# Side-chain swaps in an antibody Fv against a Trm112 family protein

Target, a Trm112 family protein from the TACK group: MKYRDLDVLVCPDCKNFPLKVWVIEKERGAGKTFAGRCEKYCAFYGLSNNLAEIDISTCEECQTYEINVGLLLCEECKRWYPILEGIPILFKAVQRNIKVEREFLRKYGDKLPKEVKVEE

Starting Fv, with heavy (HC) and light (LC) chains each numbered sequentially: VH: QVQLVQSGAEVKKPGSSVKVSCKASGGSFSKDFIIWVRQAPGQGLEWMGRILPLRDITNYAQKFQGRVTITADKSTTTAYMELSSLRSEDTAVYYCARSYSKDKGTIKLDWGQGTLVTVSS VL: DIQMTQSPSTLSASVGDRVTITCRASQSISNYLAWYQQKPGKAPKLLIYKASTLLSGVPSRFSGSGSGTEFTLTISSLQPDDFATYYCQQGYDKARTFGQGTKLEIK

Here is the predicted structure of the unmutated complex.
């Protein structure tokens, strides 16, 4: 998953944009494709405005990263979604896998914001 | 509309420091880049540095690295630029500017009124 | 930092002339170049960004071109209101840089 993917992702449950990202593990990916500056939301700086003032050299660097482990947070409905093996697990609340979420929290919980909870 | 109000003119001796304030009203302070630019009398524009208060991210021009410190106080919506080890060639008008974009990438700049700093013995 | 070099430093021209100001970057900046106009005693005014995109309200006699390391600002038919100093600025890197400016003097 790339930071730029946050420019198009909405919360599966409430449709809020943007989702916030908390990166736990990232690495340099392959490929030289530069897709330009983000249109609506820069997840790297956490900005929804002033995108034209973000230096292109940072956008080039940003687009070389792959986020392998992290989470997505909706600030509106407070739902969160793990990123595992570079894949965001974007299931609605009724379809979520509680076992996967508990294992994620067990392994990475000390690196996460306080708002991330598993409800039983 | 954003308004930027800077601190008043200053006269400094060589070797001293100056700290110029830039108070923003209107708009979102923490999510805007605050930029510092100076212009010596009869000379061109010099980009000094910027801050993004949201994440306290600063960038400085190489010419000023080590002498300039840009900070922001989100509670007072005020940015500061401090320039140390002043020399006579630092005599200039110092501007803060808020740079932001609207939808579709249109760039807007709001300028402070400028602060004259005179460095003389 | 990316060095921006403008030429000429001073340009004298008559009303109605076509004038061209050149800006060169020390490395490729793609098309992330802005042009500013500054009149005496006033804050700079943004004319063009992304090398060729005119801001709303900028007269169509202004145009910009270039990519990579070489850029031009052209005024197709110079008017008395166009006497000013012009600056290029790269928007590619974290540390922005201005060119040293071109003073356009009308004869």
């Amino acid at each position: 998953m790339k930071y730029r993917d946050l420019d198009v992702l909405v919360c599966p449950d409430c449709k809020n944009f943007p989702l916030k990202v908390w990166v736990i593990e990232k690495e340099r990916g392959a490929g030289k494709t530069f897709a330009g500056r983000c249109e609506k939301y820069c997840a790297f700086y956490g900005l929804s405005n002033n995108l034209a003032e973000i230096d292109i050299s940072t956008c080039e660097e940003c687009q070389t990263y792959e986020i392998n482990v992290g989470l997505l947070l909706c600030e509106e409905c407070k739902r969160w979604y793990p990123i595992l093996e570079g894949i965001p697990i974007l299931f609605k609340a009724v379809q979520r896998n509680i076992k996967v979420e508990r294992e994620f929290l067990r392994k990475y919980g000390d690196k996460l914001p306080k708002e991330v909870k598993v409800e039983e | 509309q954003v308004q930027l109000v800077q601190s008043g003119a200053e006269v400094k001796k060589p070797g001293s420091s100056v700290k110029v304030s830039c108070k923003a009203s209107g708009g979102s302070f923490s999510k805007d880049f605050i930029i510092w630019v100076r212009q010596a009398p009869g000379q061109g524009l010099e980009w000094m540095g910027r801050i993004l208060p949201l994440r306290d991210i600063t960038n400085y021009a190489q010419k000023f690295q080590g002498r300039v410190t840009i900070t922001a106080d989100k509670s007072t919506t005020t940015a500061y630029m401090e320039l140390s080890s002043l020399r006579s060639e630092d005599t200039a008008v110092y501007y803060c500017a808020r740079s932001y974009s609207k939808d579709k990438g249109t760039i807007k700049l709001d300028w402070g009124q400028g602060t004259l700093v005179t460095v003389s013995s | 930092d990316i060095q921006m070099t403008q030429s000429p430093s001073t340009l004298s021209a008559s009303v109605g002339d076509r004038v061209t100001i050149t800006c060169r970057a020390s490395q490729s900046i793609s098309n992330y170049l802005a042009w500013y106009q500054q009149k005496p005693g006033k804050a700079p005014k943004l004319l063009i960004y992304k090398a060729s995109t005119l801001l709303s309200g900028v007269p169509s006699r202004f145009s910009g071109s270039g990519s990579g390391t070489e850029f031009t600002l052209t005024i197709s038919s110079l008017q008395p209101d166009d006497f000013a100093t012009y600056y290029c600025q790269q928007g590619y890197d974290k540390a922005r840089t201005f060119g040293q400016g071109t003073k356009l003097e009308i004869k």

All structures and binding effects described here were calculated rather than measured.

## LC lysine 94 to threonine

Swapping LC lysine 94 to threonine in CDR-L3 was predicted to impair binding. Lys94 had packed against target Asp55, whereas the variant could not be placed reliably. A long, positive side chain probably suited this acidic surface better. The starting Fv remained the working design.

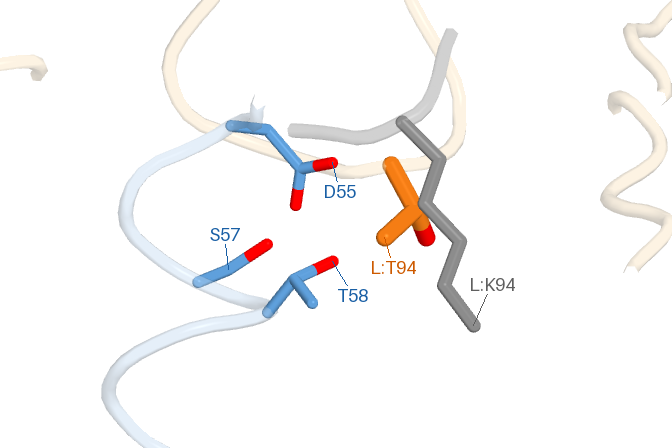
LC lysine 94 to threonine near Asp55, Ser57 and Thr58, with the old side chain gray, the new one orange and target residues blue. Only one of the repeated predictions is pictured each time, with dashes for its possible hydrogen bonds; the text follows the consensus of the predictions, so the two can differ.

## HC isoleucine 35 to phenylalanine, LC aspartate 93 to threonine

With HC isoleucine 35 changed to phenylalanine and LC aspartate 93 to threonine, predicted affinity increased. Asp93 had hydrogen-bonded to target Ser57 but lay near the like-charged Asp55; neutral Thr93 only grazed both, plausibly relieving repulsion. HC Phe35 made no lasting target contact. Both swaps entered the working design.

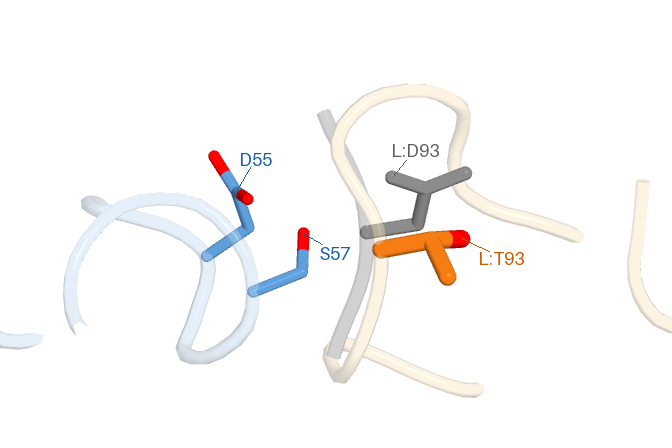
LC aspartate 93 to threonine beside target Asp55 and Ser57.

## LC glycine 91 to isoleucine, LC arginine 96 to tyrosine

Swapping LC glycine 91 to isoleucine and arginine 96 to tyrosine left predicted binding essentially unchanged. Tyr96 kept the hydrogen bond to the target Glu53 backbone and added packing on Asp55, which Ile91 only brushed. A new bond from LC Tyr49 to target Ala52 may have been offset by lost packing at HC Phe33 and Ser99. Neither swap was kept.

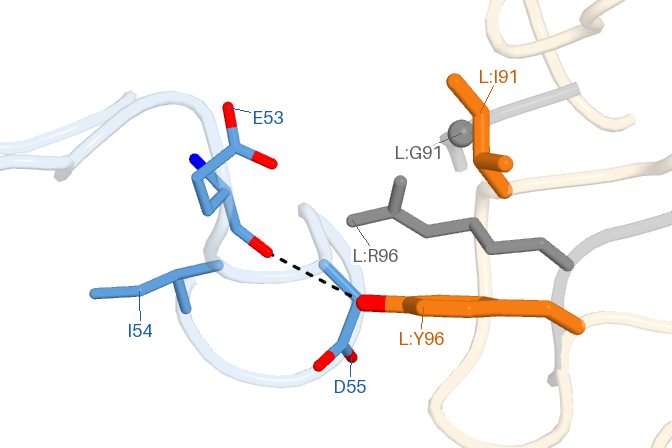
LC arginine 96 to tyrosine and glycine 91 to isoleucine near target Glu53, Ile54 and Asp55.

## LC tyrosine 92 to arginine

The swap of LC tyrosine 92 to arginine was predicted to stabilize the complex. Arg92 still packed on target Ile56 and bonded to Ser57, though a backbone bond to Ile56 disappeared. The hydrogen bond to Glu60 on this helix became a salt bridge, the likely source of the gain. Arg92 was carried forward.

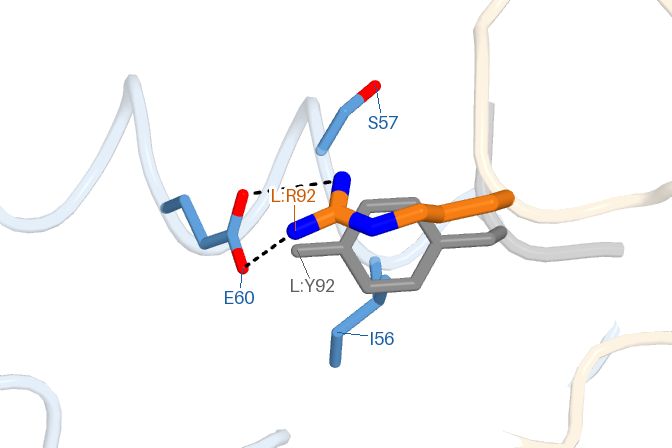
LC tyrosine 92 to arginine beside target Ile56, Ser57 and Glu60.

## HC leucine 54 to proline, LC threonine 93 to aspartate

Changing HC leucine 54 to proline and LC threonine 93 to aspartate had a strongly negative predicted effect. Pro54 lost the leucine's packing on target Gly46, and HC Lys31 let go of target Leu47 and Asn50. Proline may have distorted CDR-H2, while Asp93 restored a negative charge near target Asp55. Both were discarded.

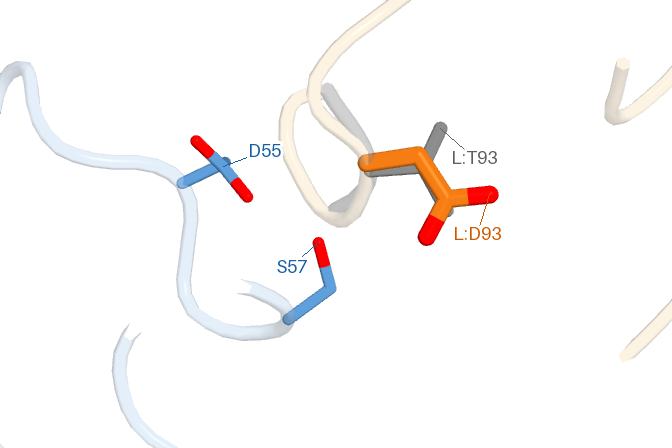
LC threonine 93 to aspartate with target Asp55 and Ser57.

## HC isoleucine 57 to lysine, LC arginine 96 to phenylalanine

The design with HC isoleucine 57 swapped to lysine and LC arginine 96 to phenylalanine was predicted to bind far worse. Lys57 still packed on target Tyr45. Phe96 displaced or replaced LC Lys94 as a packing partner of target Asp55 and, lacking a side-chain donor, lost the bond to the Glu53 backbone that both arginine and tyrosine had made. Either swap could have been responsible, and neither was kept.

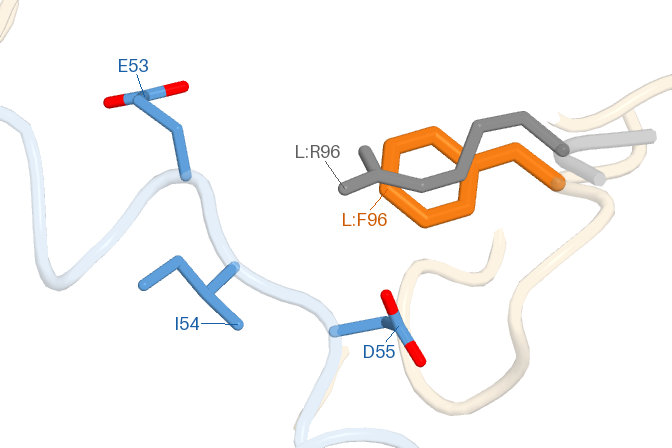
LC arginine 96 to phenylalanine near target Glu53, Ile54 and Asp55.

## HC serine 101 to threonine, LC arginine 92 to tyrosine

When HC serine 101 went to threonine and LC arginine 92 to tyrosine, predicted affinity decreased sharply. Thr101 lost one backbone bond to target Asn50 and the packing on Glu53, perhaps because its extra methyl crowded CDR-H3. Tyr92 reduced the salt bridge with target Glu60 to a hydrogen bond. The working design stood.

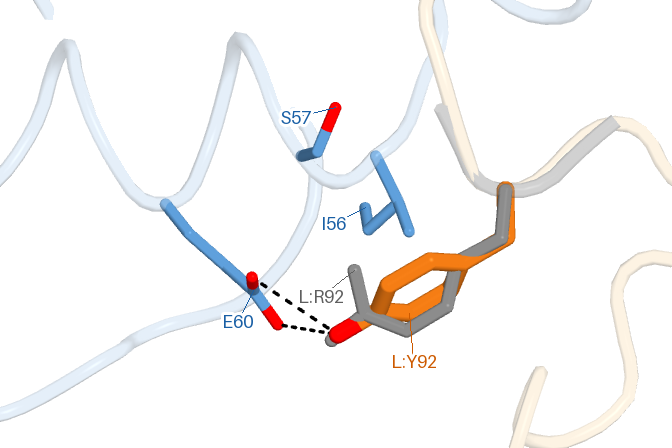
LC arginine 92 to tyrosine beside target Ile56, Ser57 and Glu60.

## HC glycine 105 to lysine, LC arginine 92 to tyrosine

Swapping HC glycine 105 to lysine and LC arginine 92 to tyrosine was predicted to destabilize the complex. Neither residue at HC 105 engaged the target steadily. Tyr92 again gave up the salt bridge to target Glu60, which might alone have explained the decline. Both swaps were dropped.

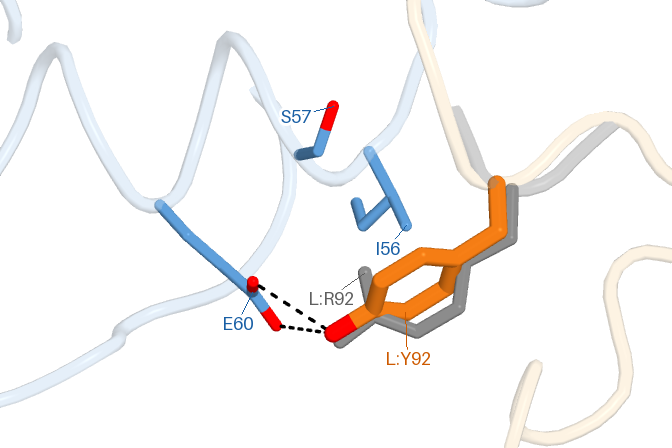
LC arginine 92 to tyrosine, with target Ile56, Ser57 and Glu60 drawn.

## HC isoleucine 57 to tryptophan, LC threonine 93 to tyrosine

For HC isoleucine 57 to tryptophan with LC threonine 93 to tyrosine, the predicted effect was strongly negative. Trp57 extended its packing from target Tyr45 to Phe44, Tyr93 packed on target Ser57, and hydrogen bonds appeared elsewhere. These added contacts did not explain the loss, and the pair was set aside.

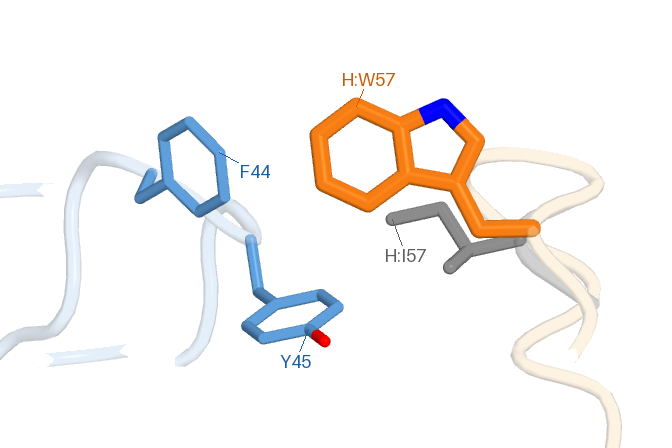
HC isoleucine 57 to tryptophan against target Phe44 and Tyr45.

## HC phenylalanine 33 to leucine, LC tyrosine 32 to lysine

Replacing HC phenylalanine 33 with leucine and LC tyrosine 32 with lysine was predicted to impair binding severely. Phe33 had nestled among target Tyr45, Leu47, Asn50, Glu53 and Ile54, while Tyr32 covered Ile56. Without these rings no dependable binding mode emerged, suggesting that at least one was an anchor. Both aromatics stayed.

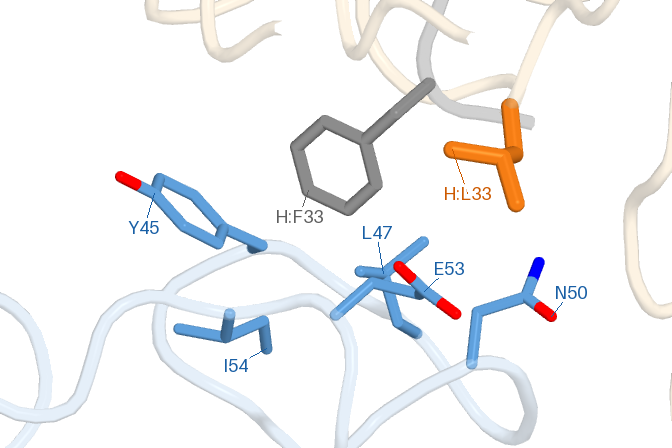
HC phenylalanine 33 to leucine among target Tyr45, Leu47, Asn50, Glu53 and Ile54.

## HC serine 99 to asparagine

After HC serine 99 was swapped to asparagine, the Fv was predicted to bind worse. Asn99 preserved both the hydrogen bond and the packing with target Glu53, and added a backbone bond to Asn50. The contacts offered no explanation, although the larger side chain may have fitted poorly. Ser99 was retained.

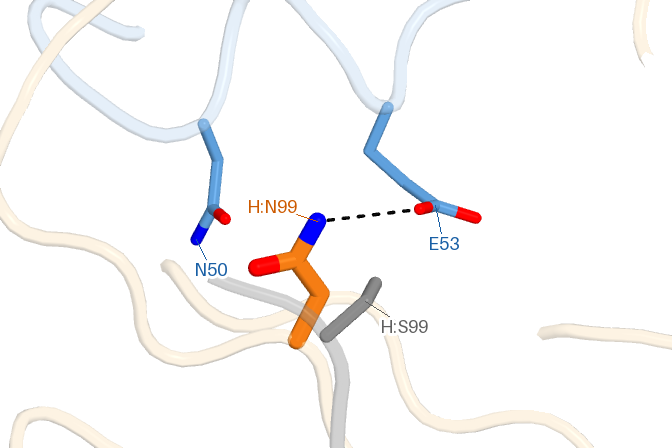
HC serine 99 to asparagine near target Asn50 and Glu53.

## LC threonine 93 to aspartate

On its own, LC threonine 93 to aspartate decreased predicted affinity. Both residues made only glancing contact with target Asp55 and Ser57, so charge repulsion from Asp55 was the likelier cause. This isolated swap suggested that Thr93 had contributed to the earlier gain alongside HC Phe35. Threonine stayed.

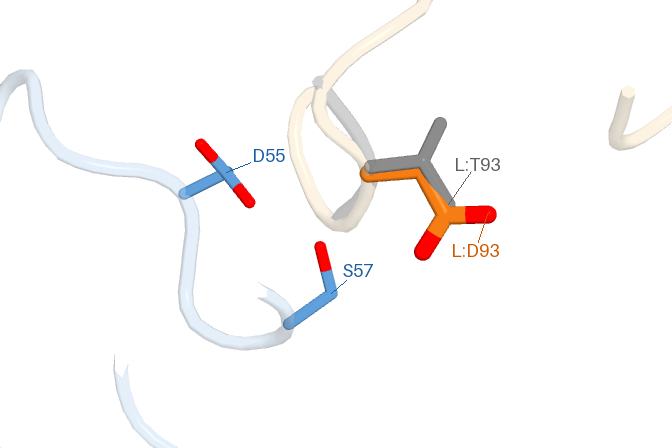
LC threonine 93 to aspartate next to target Asp55 and Ser57.

## HC isoleucine 57 to valine, HC serine 99 to aspartate

Swapping HC isoleucine 57 to valine and serine 99 to aspartate was predicted to destabilize the complex greatly. No trustworthy structure resulted. Asp99 would have set a negative charge against target Glu53, the serine's hydrogen-bond partner, and the shorter Val57 might have covered less of target Tyr45. Neither swap was adopted.

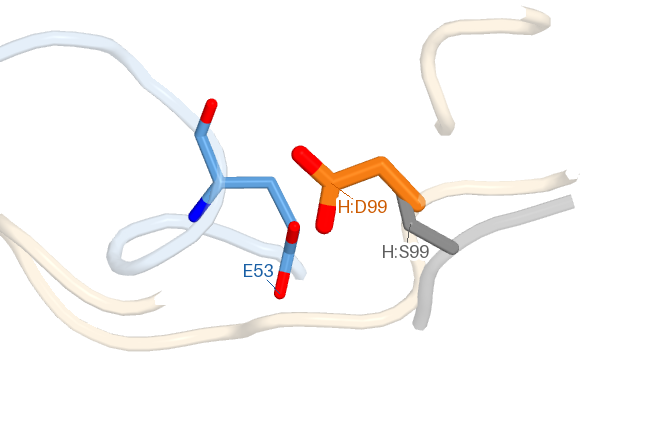
HC serine 99 to aspartate beside target Glu53, with the variant overlaid on the earlier design's pose.

## HC lysine 31 to threonine, HC tyrosine 100 to asparagine

Changing HC lysine 31 to threonine and tyrosine 100 to asparagine was predicted to improve binding. Thr31 kept the packing on target Leu47 and the backbone bond to Asn50; Asn100, like the tyrosine, hardly reached the target. The benefit may have been indirect: HC Ser99 replaced HC Asp32 in bonding to Asn50, and LC Arg96 gained a salt bridge with target Glu53. Both swaps joined the working design.

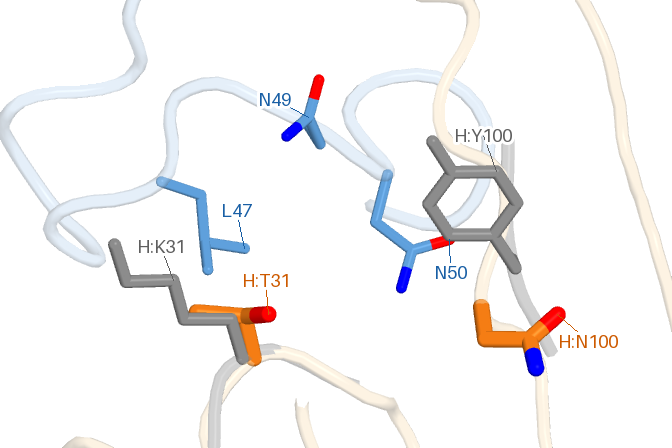
HC lysine 31 to threonine and tyrosine 100 to asparagine near target Leu47, Asn49 and Asn50.

## HC asparagine 100 to leucine, LC tyrosine 32 to phenylalanine

The predicted effect of HC asparagine 100 to leucine with LC tyrosine 32 to phenylalanine was negative. Phe32 still packed on target Ile56, and Leu100 remained peripheral. However, HC Phe33 and Ser99 lost their contacts with target Asn50, possibly outweighing bonds gained elsewhere. The working design was unchanged.

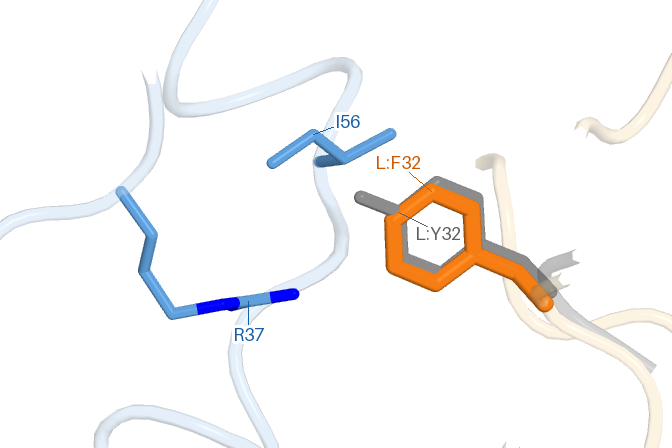
LC tyrosine 32 to phenylalanine near target Arg37 and Ile56.

## HC asparagine 100 to leucine, LC threonine 93 to aspartate

With HC asparagine 100 swapped to leucine and LC threonine 93 to aspartate, predicted affinity decreased steeply. Both positions still only skimmed the target, but HC Phe33 again lost its packing on target Asn50. The drop exceeded that for Asp93 alone in an earlier background, hinting that Leu100 also carried a cost. Neither was kept.

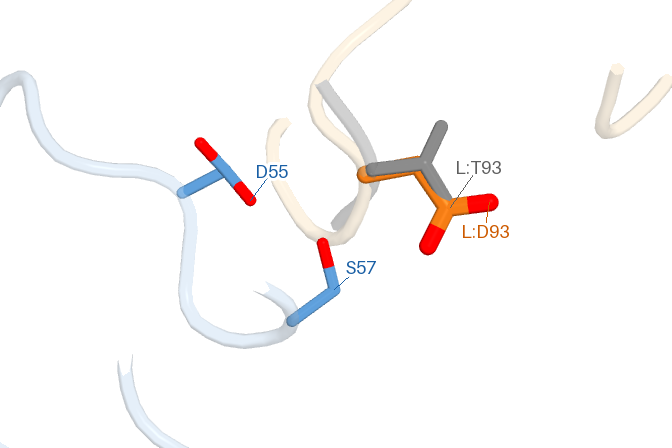
LC threonine 93 to aspartate, shown with target Asp55 and Ser57.

## Final design and target preferences

The best design carried HC Thr31, Phe35 and Asn100 with LC Arg92 and Thr93. It was predicted, with a confidently modelled interface, to bind far better than the starting Fv.

Final sequence: VH: QVQLVQSGAEVKKPGSSVKVSCKASGGSFSTDFIFWVRQAPGQGLEWMGRILPLRDITNYAQKFQGRVTITADKSTTTAYMELSSLRSEDTAVYYCARSNSKDKGTIKLDWGQGTLVTVSS VL: DIQMTQSPSTLSASVGDRVTITCRASQSISNYLAWYQQKPGKAPKLLIYKASTLLSGVPSRFSGSGSGTEFTLTISSLQPDDFATYYCQQGRTKARTFGQGTKLEIK

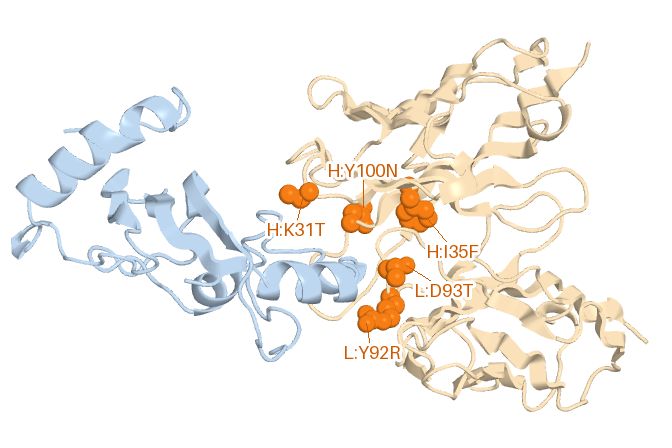
The final complex, with the target pale blue, the binder pale orange and side chains differing from the start as orange spheres.

The predictions favored positive side chains facing the target's acidic stretch: LC Arg92 at Glu60, LC Lys94 at Asp55 and Glu61, LC Arg96 at Glu53, and HC Arg50 at Asp55. LC 96 also appeared to tolerate tyrosine, another hydrogen-bond donor. Around target Tyr45 and Leu47, the favored design packed HC Phe33, Leu52 and Ile57, with Leu54 on Gly46, while LC Tyr32 covered target Ile56. Small polar residues suited HC 99 and 101, facing target Asn50 and Glu53.

The predictions argued against aspartate at LC 93, threonine at LC 94 and asparagine at HC 99. Less certainly, because the swaps came in pairs, they disfavored aspartate at HC 99, proline at HC 54, leucine at HC 100, replacing HC Ile57, and removing the aromatic rings at HC 33 and LC 32.